# An antibody Fv against a GIY-YIG nuclease family protein

The starting design is an antibody Fv modelled against a GIY-YIG nuclease family protein, with both variable domains in contact. All structures and outcomes here are computed predictions, untested by experiment.

Target sequence: MPIYFTYLLECSDGSYYAGWTSDPDRRLAEHRRGQGSRYTRSRRPLRLVYTAPYATRSEAMKAERALKRLSHAQKRSLAETQELNS

Starting design: VH: QVQLQQPGAELVKPGASVKLSCKASGYYSTVQYTNWVKQRPGQGLEWIGNVKADGSRINYNEKFKNKATLTVDTSSSTAYMQLSSLTSDDSAFYYCVRSFSDLFAYWGQGTLVTVSA VL: EIVMTQAAPSVPVTPGESVSISCRSSKSLFGLILGYLLNWFLQRPGQSPQLLIYRASSRFSGVPDRFSGSGSETAFTLRTSRVEAEDVGVYYCMQAYQQPYTFGSGTKLELK

In silico complex, binder last:
Amino acid sequence: MPIYFTYLLECSDGSYYAGWTSDPDRRLAEHRRGQGSRYTRSRRPLRLVYTAPYATRSEAMKAERALKRLSHAQKRSLAETQELNS
Amino acid sequence: QVQLQQPGAELVKPGASVKLSCKASGYYSTVQYTNWVKQRPGQGLEWIGNVKADGSRINYNEKFKNKATLTVDTSSSTAYMQLSSLTSDDSAFYYCVRSFSDLFAYWGQGTLVTVSA
Amino acid sequence: EIVMTQAAPSVPVTPGESVSISCRSSKSLFGLILGYLLNWFLQRPGQSPQLLIYRASSRFSGVPDRFSGSGSETAFTLRTSRVEAEDVGVYYCMQAYQQPYTFGSGTKLELK
């Protein structure tokens, strides 16, 4: 059964990009090659700073929408909390 | 989907060491961990520790840190657990489990280790 | 370390009945990011454990909808309605809140 993820990328300008994917390694590589989105293409280099797994695509998409509504400070806190707990 | 392949059984002598393997096939991601879990026959489950798929992080249950050594070979997608100084208390099933943070979704079939003189 | 308690070692059932299995933790399992970090597994005879429920109430993919989970803080319940023969086995709860991860002692579901 596939697993789906939401994720945050830290961009070169300090901003965060939220997305969802079935494969974080592949998607990060796409973003790093400039093939992920127009937003991240101009803001490389990129760092994957947060992932969260979900059993369904629908759950991951809903979580991505929730991530996009977070403030910059909230996204940073989310990334830092995951780093401490891993 | 992830499938984890473990050898079915290992027969070893007291005082020896054994190295158990867990080969992943199908989906593979460096963000996941391989966990190891002990189950004595007819008994409950104990978490031994885990290792990140890229080898960059290893965590041990304190109870097992002088018994188990966890490693990973990223080129073959294989995790290993070495058990040292074996005694009869080490006779058990040992499972590998691929997890994504709290999601313990994929279990191997387990290796039955029997420690016998 | 966090102690996980499953007070009932076994529960006999008749096919078609509903059953609840309880699990308690010695500490709240609330994670700020993902909610309550409590998993339920079924281990059928001769098989490895299978994930049924994660985050206290979320069914994993492929798990029948007759399985449900509930609870909060330190008290959690797995419920299965219309028990079938394939539901026989040992049910374990596990906390994924804090290492070392710990399991309950298991509750065996047996057909009468």
């Amino acid at each position: 059964m596939p697993i789906y993820f939401t994720y945050l990328l830290e961009c070169s300008d300090g901003s965060y990009y939220a997305g969802w994917t079935s494969d974080p390694d592949r998607r990060l590589a796409e973003h790093r090659r400039g093939q992920g989105s127009r937003y991240t293409r101009s803001r490389r280099p990129l760092r994957l700073v947060y992932t969260a797994p979900y059993a369904t695509r629908s759950e991951a998409m809903k979580a991505e929408r929730a991530l996009k509504r977070l403030s910059h400070a909230q996204k940073r806190s989310l990334a830092e909390t995951q780093e401490l707990n891993s | 989907q992830v499938q984890l392949q473990q050898p079915g059984a290992e027969l070893v002598k007291p005082g020896a060491s054994v190295k158990l393997s867990c080969k992943a096939s199908g989906y593979y991601s460096t963000v996941q961990y391989t966990n190891w879990v002990k189950q004595r026959p007819g008994q409950g489950l104990e978490w031994i520790g885990n290792v990140k798929a890229d080898g960059s992080r290893i965590n041990y249950n304190e109870k097992f840190k002088n018994k188990a050594t966890l490693t990973v070979d990223t080129s073959s997608s294989t995790a290993y657990m070495q058990l040292s100084s074996l005694t009869s208390d080490d006779s058990a099933f040992y499972y590998c489990v691929r997890s994504f943070s709290d999601l313990f979704a994929y279990w191997g079939q387990g290796t039955l280790v029997t420690v016998s003189a | 370390e966090i102690v996980m308690t499953q007070a009932a070692p076994s529960v006999p059932v008749t096919p078609g009945e509903s059953v609840s299995i309880s699990c308690r933790s010695s500490k709240s399992l609330f994670g700020l990011i993902l909610g309550y970090l409590l998993n339920w597994f079924l281990q059928r005879p001769g098989q490895s454990p299978q994930l049924l429920i994660y985050r206290a109430s979320s069914r994993f993919s492929g798990v029948p909808d007759r399985f449900s989970g509930s609870g909060s803080e330190t008290a959690f319940t797995l419920r299965t309605s219309r028990v079938e023969a394939e539901d026989v086995g040992v049910y374990y709860c596990m906390q994924a809140y804090q290492q070392p991860y710990t399991f309950g002692s298991g509750t065996k579901l047996e057909l009468k």

Residues marked VH or VL belong to the binder, numbered sequentially along each chain rather than by an antibody scheme.

VH F100 and L103 rest on a nonpolar patch formed by target I3, F5 and P53. Nearby, VL Y54, R55 and S61 hydrogen-bond to the target backbone at P53 or A55. Elsewhere, VH T30 meets target D25, VH R57 reaches target S86, and VL I33 lies against target Y50, L78 and T81.

## Around the target's N-terminus and strands

The first design carries VL S61->L, replacing a serine that touches target M1 and hydrogen-bonds to the backbone of target A55. Per the model, the swap probably leaves affinity about the same, so the start remains the running best. Leucine keeps the M1 contact but cannot form the hydrogen bond, which appears dispensable.

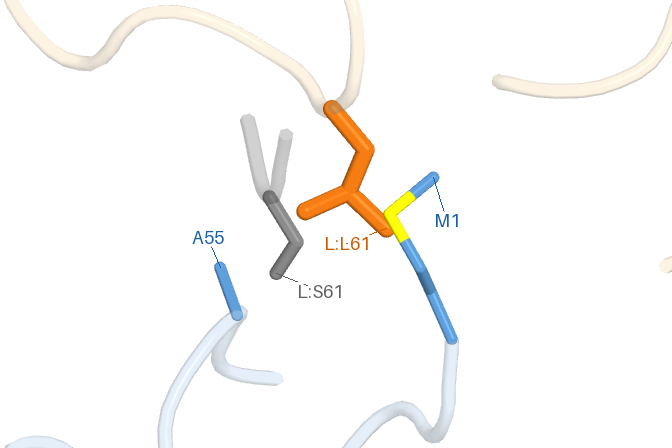
VL S61->L beside target M1 and A55, with the old side chain gray, the new one orange and target residues blue. These views use one predicted model apiece and draw its polar contacts as dashes; only those that persist from model to model count as bonds in the text.

Next comes VH S29->N + VH F100->M + VL R55->I. The serine grazes target D25, the phenylalanine covers the nonpolar patch, and the arginine bonds to the backbone of target P53. The combination makes predicted binding weaker and is dropped. No reliable pose emerges. Losing the ring or the hydrogen bond could be responsible, but the swaps cannot be separated.

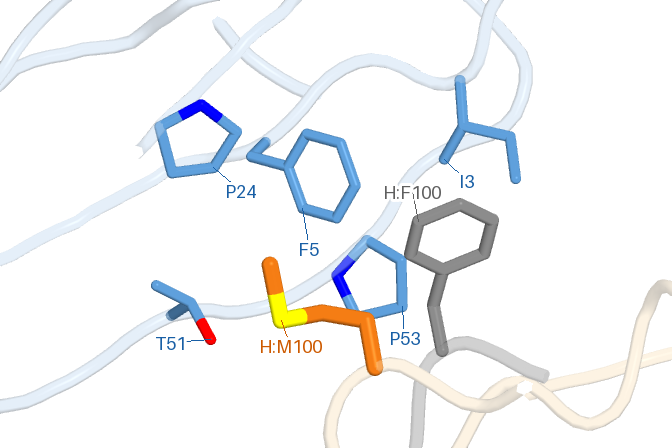
VH F100->M among target I3, F5, P24, T51 and P53.

VH R57->S + VH S101->G + VL R55->L replaces the arginines bonded to the backbone at target S86 and P53, along with a serine that skims P53. The predicted call is reduced binding. The binder cannot be placed with confidence, perhaps because neither arginine's replacement can reproduce its reach and hydrogen bonding.

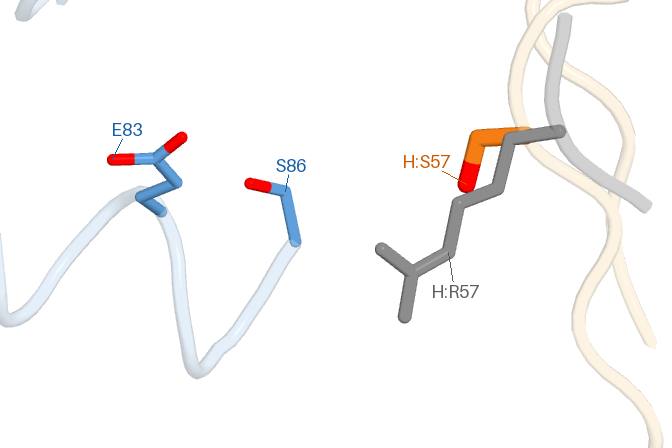
VH R57->S near target E83 and S86.

VH Y28->L + VH F100->G + VH L103->R alters a tyrosine at the edge of target D25 and both residues resting on the nonpolar patch. For this binder, predicted association is strongly disfavored relative to the running best. Its pose is uncertain. Removing a ring and adding a charge plausibly spoils the hydrophobic fit, though no swap is isolated.

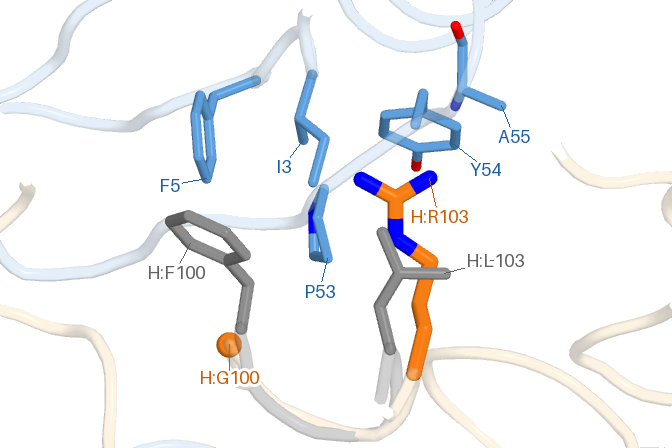
VH F100->G + VH L103->R, laid onto the earlier design's pose, with target I3, F5, P53, Y54 and A55.

## Contacts near target S86 and A55

Still on the starting design, VH Y33->P replaces a tyrosine that only brushes target S86. The swap is predicted to be neutral for binding and is not kept. Proline makes no lasting contact. VH R57 gains a hydrogen bond to target S86 and VL S58 one to target E59, while VH T30 loses its backbone bond to target D25, so small changes may cancel.

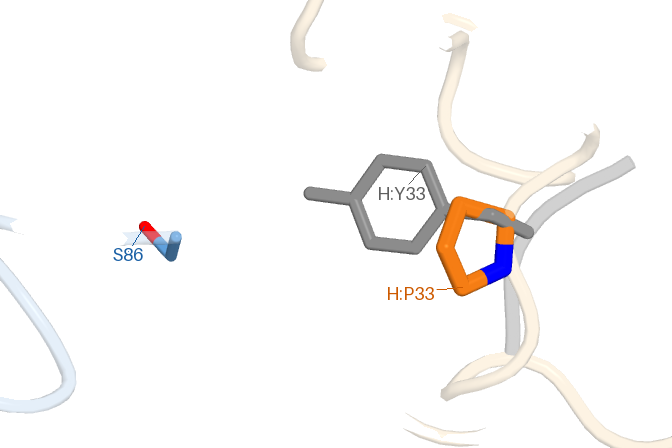
VH Y33->P near target S86.

VL S61->G removes the side chain that meets target M1 and A55. Per the model, affinity is probably unaltered. Glycine scarcely reaches either residue, while VH Q1 gains a bond to the M1 backbone. As with leucine, the serine's hydrogen bond seems optional.

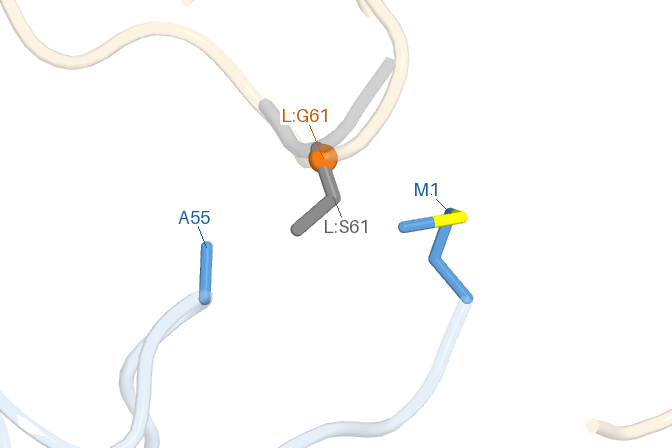
VL S61->G beside target M1 and A55.

VL R59->K shortens a basic side chain in marginal contact with target A55. It makes predicted binding no different. Lysine finds no steady partner, and there was probably little to lose.

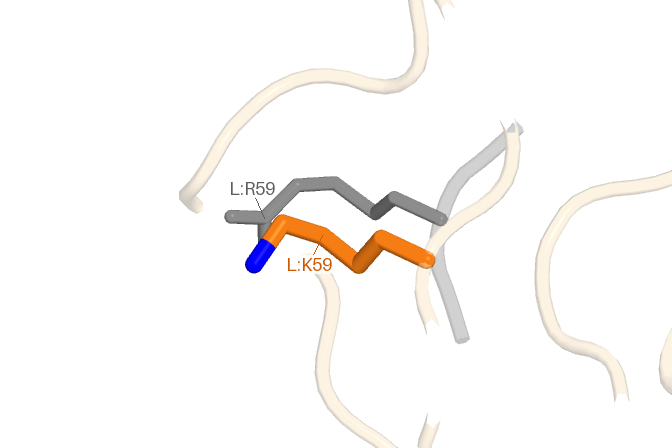
VL R59->K, with no target residue near enough to draw.

VH R57->I changes only the arginine that lies against target S86 and bonds to its backbone. Here the prediction is that the swap reduces binding. No dependable pose results, but the single change suggests that the target's C-terminus prefers a long, positive hydrogen-bond donor to a branched hydrocarbon.

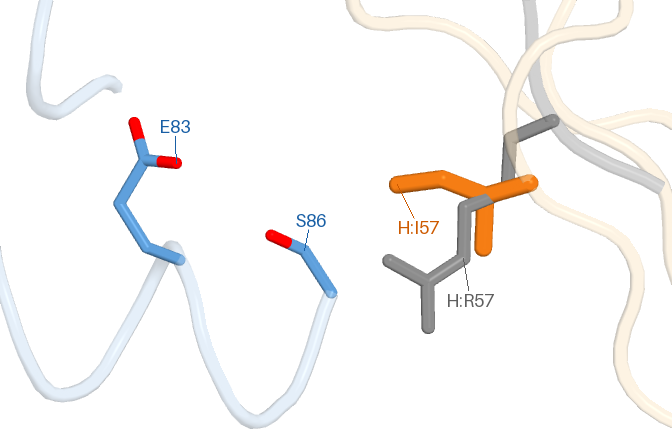
VH R57->I near target E83 and S86.

## The nonpolar patch and its borders

VH F100->W enlarges the ring lying on target I3, F5 and P53. For the binder carrying it, modelled association is on par with the running best. Tryptophan touches the same residues, so its extra area apparently adds little.

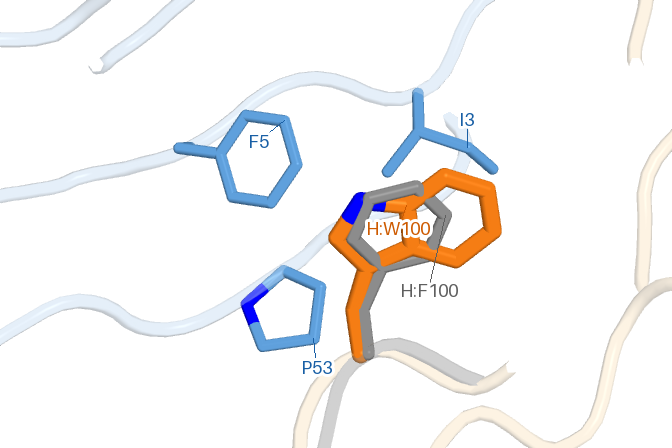
VH F100->W against target I3, F5 and P53.

VH T30->Y replaces a threonine that hydrogen-bonds to target D25 through both backbone and side chain. Applied to this binder, it is predicted to be neutral. The backbone bond survives, and tyrosine's contact with D25 may offset the lost side-chain bond.

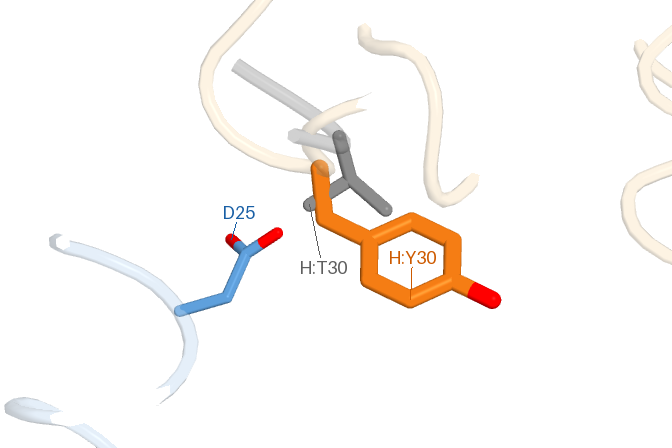
VH T30->Y beside target D25.

VL R59->L takes the charge from the position that grazes target A55. Per the model, affinity probably stays much the same, and the start is still the running best. Like lysine, leucine holds no steady contact, suggesting that this position contributes little.

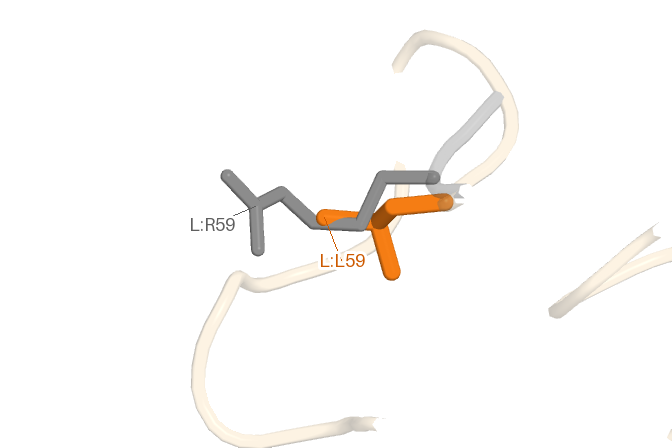
VL R59->L, with no target residue close enough to show.

VH V31->I adds one carbon to a valine that only just reaches target P24, D25 and L48. It makes predicted binding stronger, and this design becomes the running best. Isoleucine settles against target F5, P24 and T51, probably filling space that valine leaves open. Elsewhere, VH R57 gains a salt bridge to target E83, and VH Q1 bonds to the backbone of target M1.

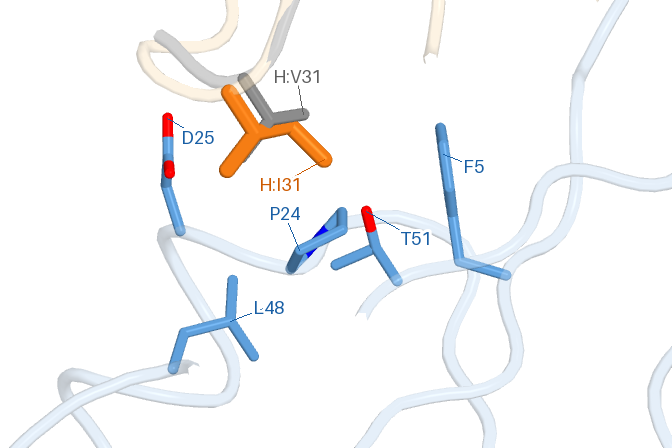
VH V31->I among target F5, P24, D25, L48 and T51.

## From target P53 to the helical face

On that background, VL Y54->W replaces a framework tyrosine that touches target A55 and hydrogen-bonds to its backbone and to target E59. The predicted call is greatly enhanced binding, and the swap is carried forward. Tryptophan gives up those bonds and lies on target P53. VL I33 leaves target L78 and gains A66 and L67, VL L32 reaches target L70, and the salt bridge to target E83 disappears. The benefit may come from better nonpolar burial, both at the ring and along the helical face.

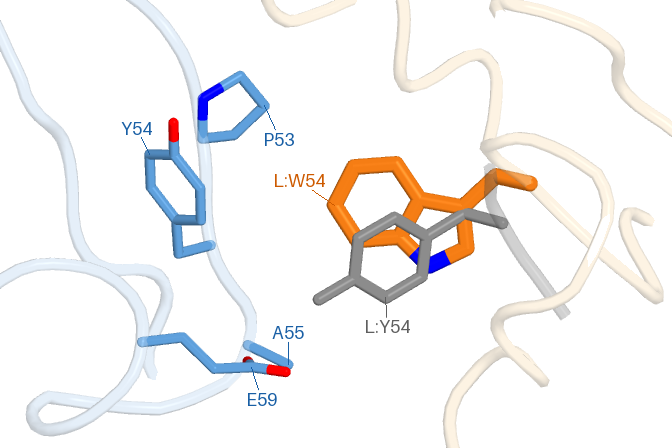
VL Y54->W with target P53, Y54, A55 and E59.

VL I33->F puts a ring where isoleucine now touches target A66, L67 and L70. For this binder, predicted association is disfavored relative to the running best, which stays in place. Phenylalanine keeps those contacts, adds target L78 and bonds through its backbone to target Y54. However, VL L32, L34 and Y97 lose their contacts with target L70, A52 and N85, respectively. In this setting, the ring may gain ground at its neighbors' expense.

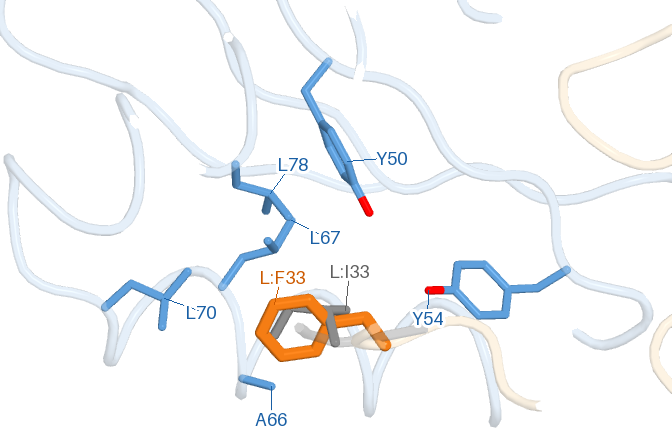
VL I33->F among target Y50, Y54, A66, L67, L70 and L78.

VH S101->T + VL I33->F + VL W54->Y changes a serine that skims target T51, P53 and Q82, the same isoleucine on the helical face, and the tryptophan on target P53. Applied together, the swaps are predicted to be beneficial for binding, and all three enter the running best.

Threonine remains in light contact, phenylalanine covers target A66, L67, L70 and L78, and the restored tyrosine recovers its bonds to target A55 and E59. VH R57 bridges to target E83, and VH L103 returns to target I3. VL L32 and L34 lose the same contacts as with phenylalanine alone, so those losses cannot by themselves explain the earlier setback. The ring's value may depend on VL position 54, VH position 101 or both.

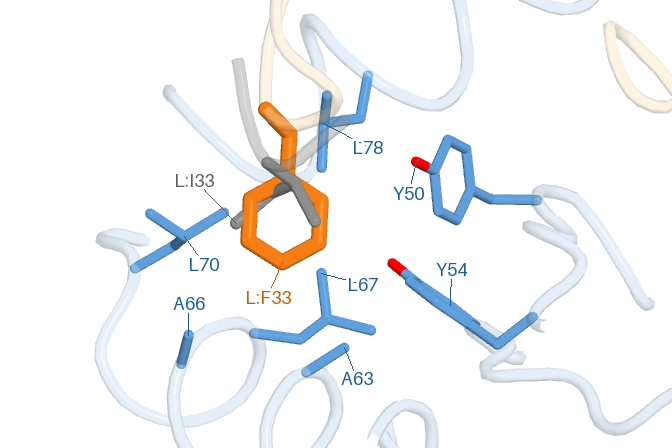
VL I33->F among target Y50, Y54, A63, A66, L67, L70 and L78.

## The acidic edge at target D23 and D25

VH S29->E + VH N59->S + VL S61->N replaces residues lightly touching target D25 and S86, respectively, and the serine at target M1 and A55. Per the model, the combination probably lowers affinity, and it is set aside. The new serine and asparagine largely preserve the old contacts, but glutamate sits close to target D23 and D25, and the salt bridge to target E83 is lost. Charge repulsion is a plausible cause despite glutamate's new bond to the D25 backbone, though that swap is not tested alone.

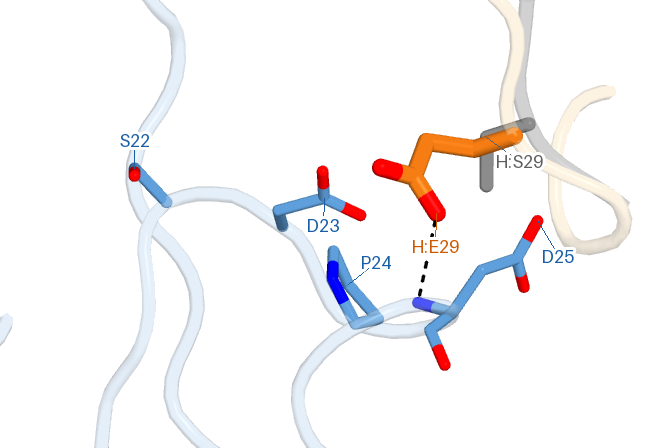
VH S29->E beside target S22, D23, P24 and D25.

## The interface as a whole

The best design overall carries VH V31->I + VH S101->T + VL I33->F, with VL Y54 restored. Its interface is modelled with confidence, and its predicted binding is far better than the start's.

Final design: VH: QVQLQQPGAELVKPGASVKLSCKASGYYSTIQYTNWVKQRPGQGLEWIGNVKADGSRINYNEKFKNKATLTVDTSSSTAYMQLSSLTSDDSAFYYCVRSFTDLFAYWGQGTLVTVSA VL: EIVMTQAAPSVPVTPGESVSISCRSSKSLFGLFLGYLLNWFLQRPGQSPQLLIYRASSRFSGVPDRFSGSGSETAFTLRTSRVEAEDVGVYYCMQAYQQPYTFGSGTKLELK

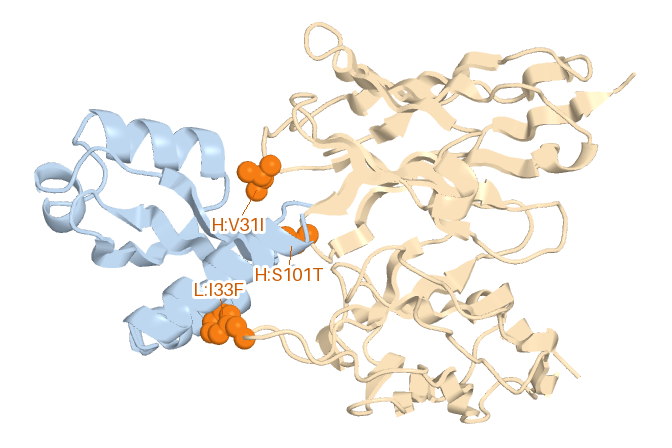
The final complex, with the target pale blue, the binder pale orange and side chains that differ from the start as orange spheres.

The predictions favor nonpolar coverage of two surfaces. Around target I3, F5, P24 and P53, that means isoleucine at VH 31, an aromatic ring at VH 100 and a retained VH L103. On the helical face, it means a hydrophobic VL 33 matched to its surroundings: isoleucine alongside VL W54 or, better, phenylalanine alongside VL Y54 and VH T101.

Among polar contacts, they favor arginine at VH 57, facing target E83 and S86. VL R55 also seems worth keeping, although it is only changed in combinations. VL 59, VL 61, VH 30 and VH 33 tolerate the swaps tried without predicted gain. On the less certain evidence of combined swaps, the things to avoid are stripping or charging the side chains on the nonpolar patch and placing an acid beside target D23 and D25.